A phenylalanine in a surface loop marks this site on human ubiquitin/ISG15-conjugating enzyme E2 L6, the target of a 66-residue minibinder. All structures and outcomes here are computed rather than measured, and real binding may differ.

Target sequence: MMASMRVVKELEDLQKKPPPYLRNLSSDDANVLVWHALLLPDQPPYHLKAFNLRISFPPEYPFKPPMIKFTTKIYHPNVDENGQICLPIISSENWKPCTKTCQVLEALNVLVNRPNIREPLRMDLADLLTQNPELFRKNAEEFTLRFGVDRPS

Starting binder: SPARRAAQEAADMEDMRLIFDLIDLQDRLENGPDGGLSPEERRALIREAEIKERELARRMEARRQQ

Predicted starting complex, target first:
Amino acid sequence: MMASMRVVKELEDLQKKPPPYLRNLSSDDANVLVWHALLLPDQPPYHLKAFNLRISFPPEYPFKPPMIKFTTKIYHPNVDENGQICLPIISSENWKPCTKTCQVLEALNVLVNRPNIREPLRMDLADLLTQNPELFRKNAEEFTLRFGVDRPS
Amino acid sequence: SPARRAAQEAADMEDMRLIFDLIDLQDRLENGPDGGLSPEERRALIREAEIKERELARRMEARRQQ
């Protein structure tokens, strides 16, 4: 009801002027409150591929934040093995209903390009990045090439 | 209860109006019709946004405690 009107408007605005890190943004065929998109990070090693996202808007949106998860596997300290992320802008403590989804997606792109090792979801990967960055980079590159989606032309 | 549901719906509408007003203020500060607000106009819009942001924060805190 209120959520769908705002979500449809936001989708239209983003599709009209998509940011360079986002492709194939569309609503789900069966549910306007679910979006699919392709994230295109620009920092090594994640720049080698692209990553599918699922964005879900709760019925209470914008009083409650959207939820974002990766549906492509990614080797990253801030993304867990189920594709869940911890993104402060959409936490219950920090969410502001006037925040636009484009701002949320920008924050996600920044996080993927610059991992936050101080507050990781995967302590093992954060520790590895700290203690042996070359091994982290090699593992992340191999994982990205294996599981990442081809970048669109 | 009907009275409680009606009060909640009225509060939801008031909150939505406040949210819409804030989005509109932000858009005007970034993308005004001629791209240039006078310094006085800009300051007035910033003050209005600050007041509305504080009010929205209060209402969201109240909503969280329900």

That phenylalanine, target F63, meets D15, M16 and I19 of the binder's first helix, and M60 and R63 of its second. Binder I19, L56 and M60 cover target P97, binder L22 and I23 lie against target C98, and binder D27 forms a salt bridge with target K100.

The first variant pairs P2→E with D15→S in the first helix. P2 has no lasting target contact, while D15 rests against target F63. The predicted verdict is an improved binder, and this becomes the current lead. E2 stays free, S15 still meets F63, and binder D12 now joins it. A small neutral side chain may suit the aromatic ring better than a carboxylate at position 15, though neither mutation is tested alone.

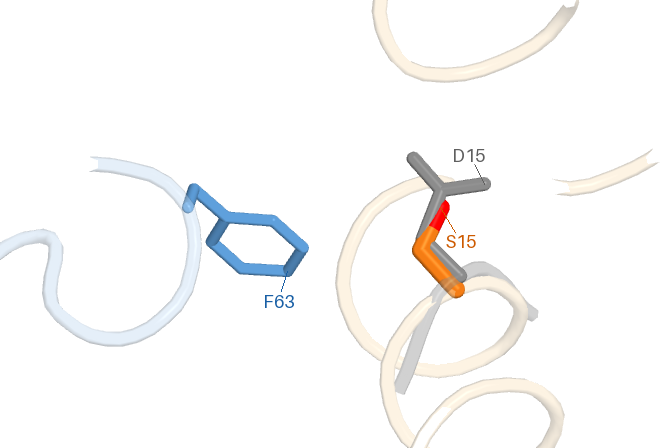
D15→S beside target F63, with the old side chain gray, the new one orange and the target blue. Throughout, dashed lines are the polar contacts of just the one model drawn; the description keeps to bonds found in a majority of the models.

Q8→R and Q26→R replace a first-helix glutamine clear of the target and one that grazes target C98. Set against the current lead, this is an equivalent binder in the prediction, and it is not kept. R8 remains free and R26 still only grazes C98. Binder I19 shifts from target F63 to C98, and binder L56 leaves target P97. The new charges apparently find no partner.

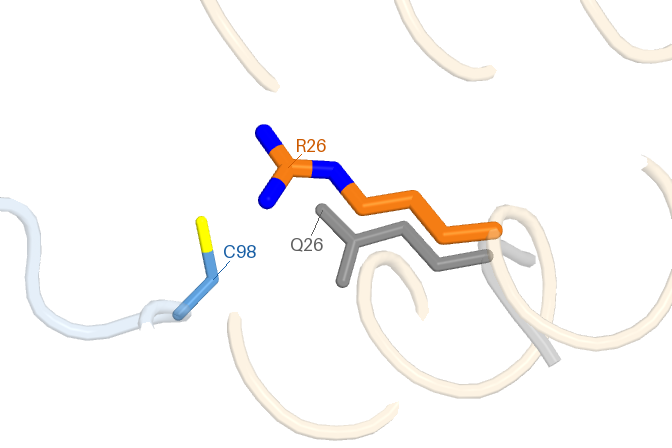
Q26→R beside target C98.

S15→I and I19→Y enlarge neighbouring first-helix residues: S15 touches target F63, and I19 sits among target P62, F63 and P97. The binder's modelled hold is far weaker, and no reliable bound arrangement emerges. Crowding near F63 is a plausible cause, but there are no dependable contacts to confirm it.

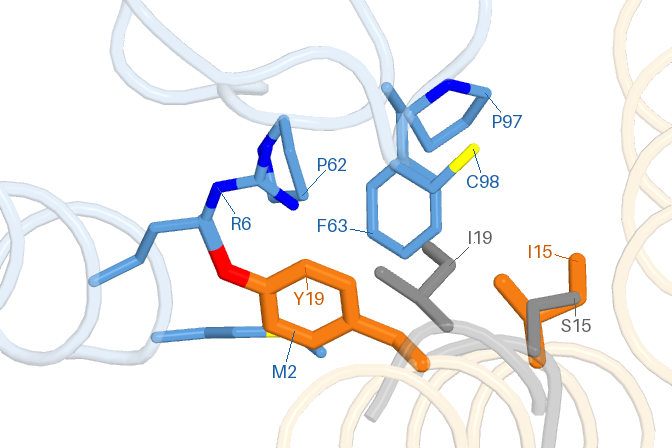
S15→I and I19→Y with target M2, R6, P62, F63, P97 and C98.

On the second helix, L56→D and M60→L alter residues covering target P97, with M60 also reaching target F63. The expected effect is a much looser hold. The binder cannot be placed with confidence. Putting a charge against proline's nonpolar ring is probably costly, though the shorter reach of L60 could also matter.

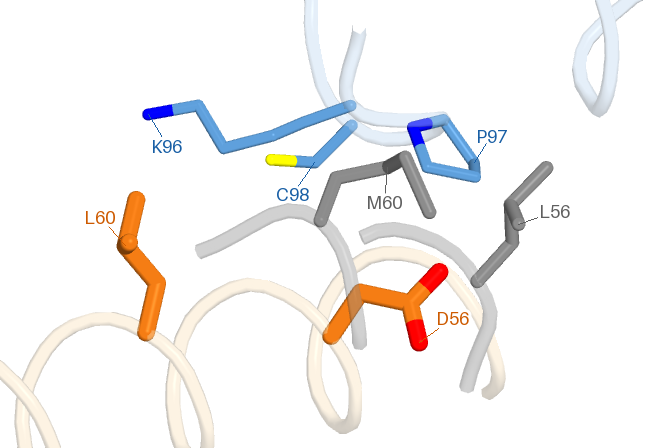
L56→D and M60→L with target K96, P97 and C98, the old binder overlaid on the new pose.

L56→Y and R63→F put aromatic rings where binder L56 meets target P97 and binder R63 meets target F63. The computed verdict is a severely impaired binder, again without a trustworthy placement. Position 56 may need both leucine's size and its nonpolar character, but each replacement tried there comes with another mutation.

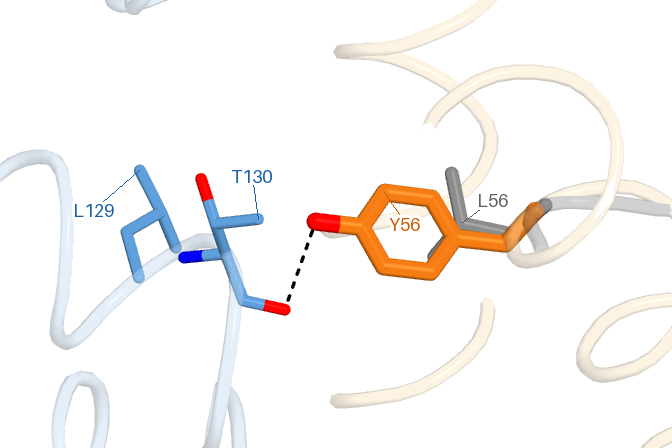
L56→Y with target L129 and T130, the old binder overlaid on the new pose.

Back on the first helix come M16→I and D27→E. M16 spans target M2, P62 and F63, while D27 pairs with target K100. Against the current lead, this is predicted to be a weaker binder. E27 keeps the salt bridge, but I16 loses P62. Among other shifts, binder I19 leaves target F63, and binder L56 leaves target P97. Shorter, branched isoleucine may fit this surface less well than flexible methionine.

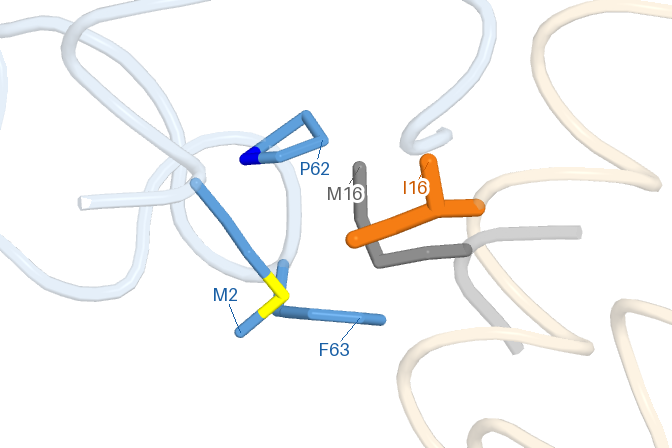
M16→I with target M2, P62 and F63.

D12→M and S15→M replace polar first-helix residues that touch target F63. In this variant the predicted hold is weaker. Both methionines meet F63, M12 adds target M2, and binder E53 pairs with target K96, yet binder M60 and R63 lose F63. The longer side chains may displace the second helix from the ring, so that contact added in one place is paid for in another.

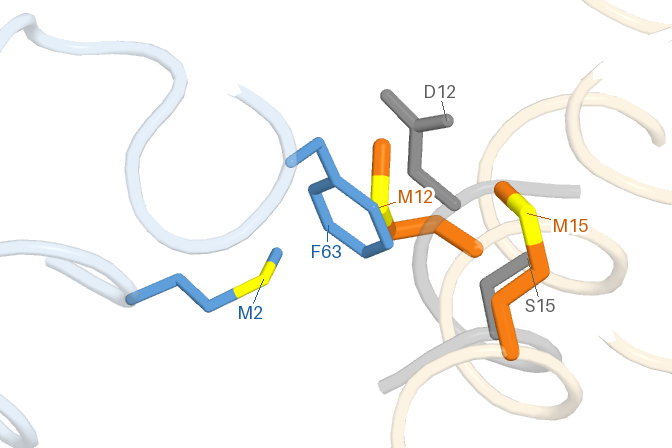
D12→M and S15→M with target M2 and F63.

F20→N in the first helix and E50→A in the second change residues with no steady target contact. The modelled hold is tighter, and both mutations enter the current lead. Neither new residue engages the target, so the contacts do not explain the gain. Alanine's preference for helices could help indirectly.

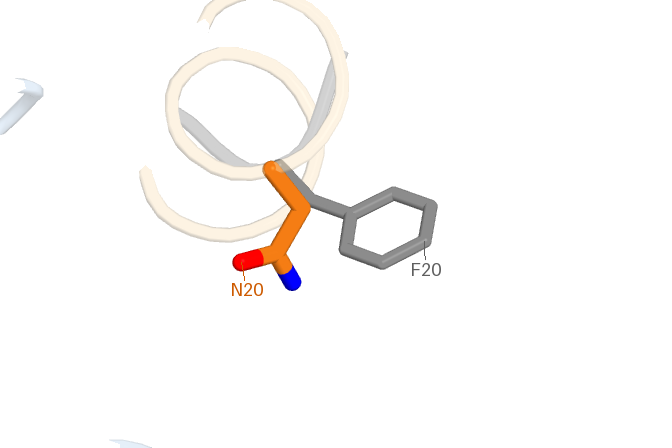
F20→N, with no target residue near enough to draw.

I23→V and Q26→N each shorten a first-helix side chain near target C98, which I23 presses against and Q26 brushes. The prediction is an equivalent binder, so the current lead stands. Both contacts persist, and binder E53 gains a salt bridge with target K96. Valine seems to supply enough nonpolar surface for the cysteine.

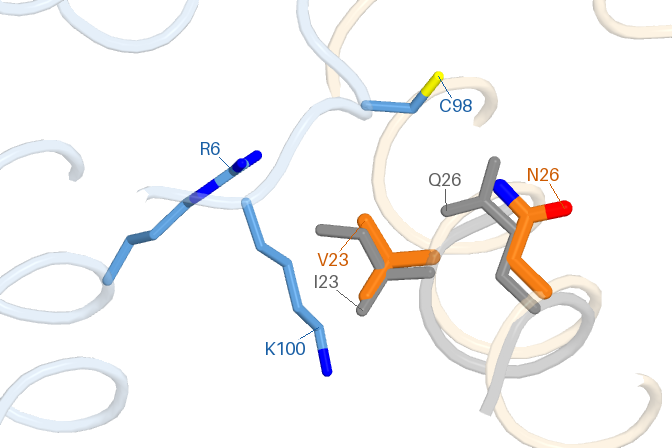
I23→V and Q26→N with target R6, C98 and K100.

D27→W and R63→W place a tryptophan on each helix, where binder D27 pairs with target K100 and binder R63 lies against target F63. Compared with the current lead, the variant is expected to bind more weakly. W63 spreads over target E60, F63 and K64, but W27 makes no lasting contact and binder L56 leaves target P97. The broader contact probably fails to repay the lost salt bridge and packing.

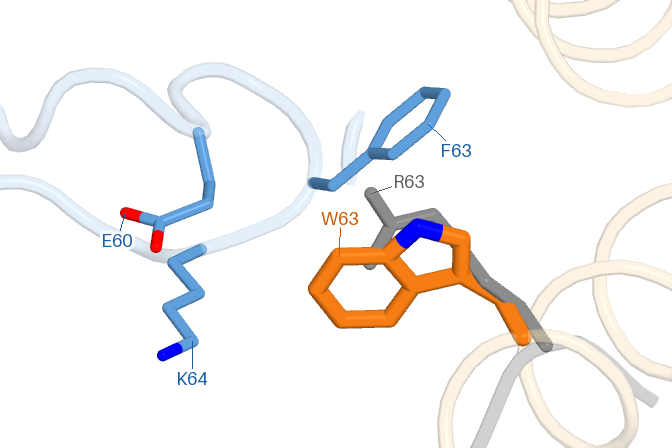
Binder R63→W with target E60, F63 and K64.

A49→Y and E53→D alter second-helix residues that make no steady target contact in the current lead. The computed hold is slightly stronger, and both are carried forward. Y49 just brushes target C98, while D53 forms a salt bridge with target K96. That pairing may help, although E53 makes the same bridge in earlier variants that bring no gain.

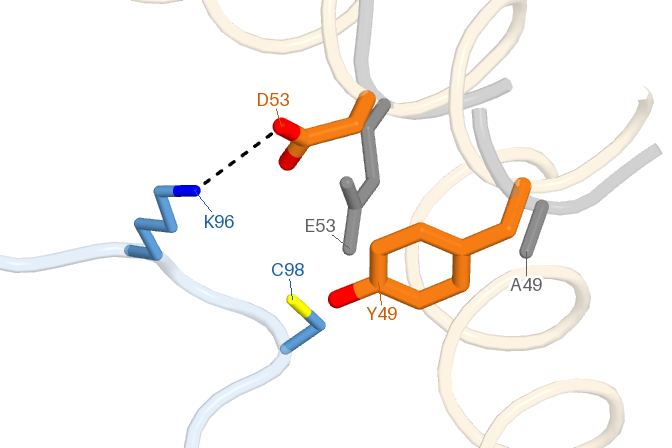
A49→Y and E53→D with target K96 and C98.

Q26→N returns, now with D34→N in the binder's loop. Q26 lightly touches target C98 and Q103, and D34 has no regular partner on the target. The predicted effect is a looser hold. Neither asparagine engages the target. Binder I19 and L22 lose target C98, I19 gains target P62, and binder M16 loses target M2. Since Q26→N earlier appears in an equivalent variant, the cost may come from D34→N or from the changed surroundings.

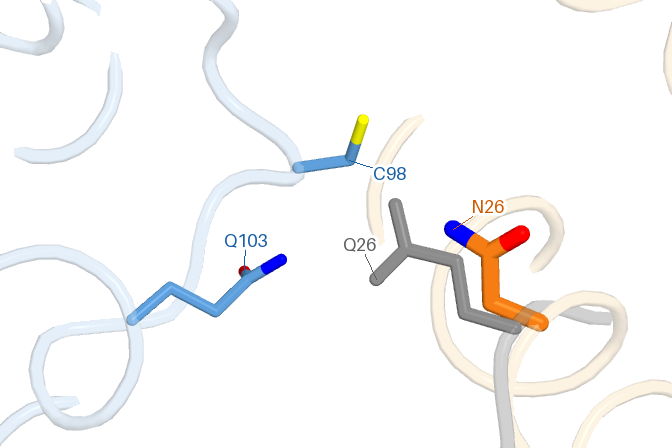
Q26→N with target C98 and Q103.

A6→L in the first helix and P33→R in the loop both change residues outside the interface. The modelled verdict is an equivalent binder, and neither mutation is kept. The new side chains also stay off the target, which probably explains the lack of effect.

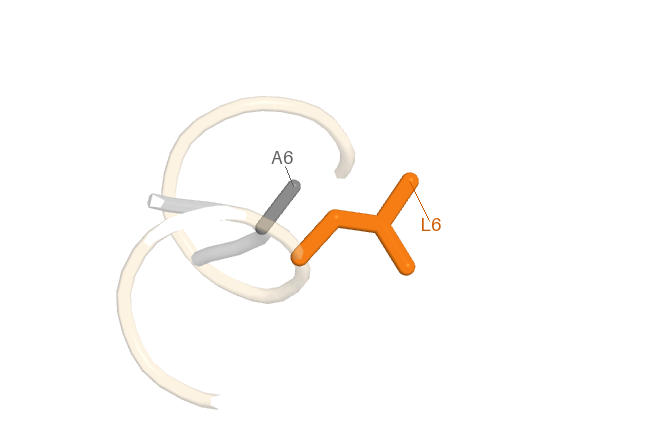
A6→L, with no target residue near enough to draw.

A10→K and R64→K, one on each helix, replace residues without lasting target contacts. Beside the current lead, this variant is predicted to bind about equally well, and it is set aside. Binder K64 skims target S92, binder K10 stays free, and binder M16 loses target M2. These changes seem too peripheral to matter much.

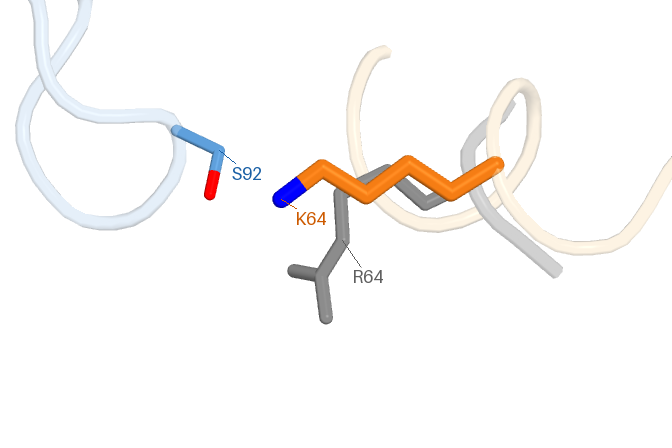
Binder R64→K beside target S92.

The best design therefore carries P2→E, D15→S, F20→N, A49→Y, E50→A and E53→D. It is predicted to bind far better than the start, with moderate confidence in its modelled interface.

Final binder: SEARRAAQEAADMESMRLINDLIDLQDRLENGPDGGLSPEERRALIREYAIKDRELARRMEARRQQ

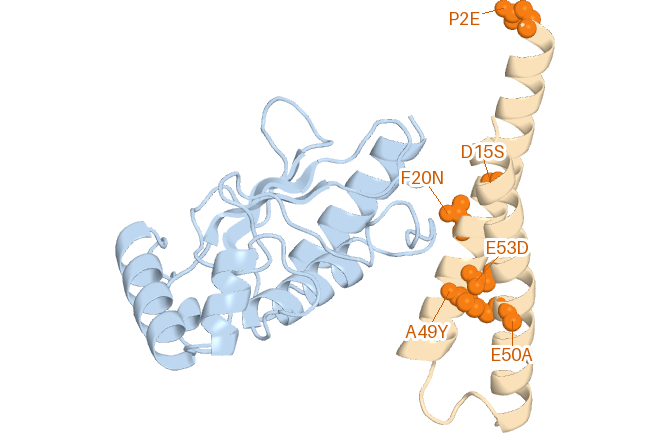
The final complex, with the target pale blue, the binder pale orange and side chains that differ from the start as orange spheres.

For this target, the predictions favor a closely fitted nonpolar surface over P62, F63, P97 and C98. On the binder, that means flexible methionines at 16 and 60, and aliphatic side chains at 19, 22, 23 and 56, with valine tolerated at 23. Binder D12, a small serine at 15 and the long side chain of R63 complete the surroundings of target F63. Acidic residues at binder positions 27 and 53 pair with target K100 and K96, respectively.

The predictions disfavor variants that add bulk at binder positions 12, 15 and 19, shorten M16, put a charge or an aromatic ring at 56, or bring tryptophans to 27 and 63. Positions outside the interface also deserve attention, since F20→N with E50→A improves predicted binding without a new contact. Because every variant changes two residues, each single-position preference remains an inference.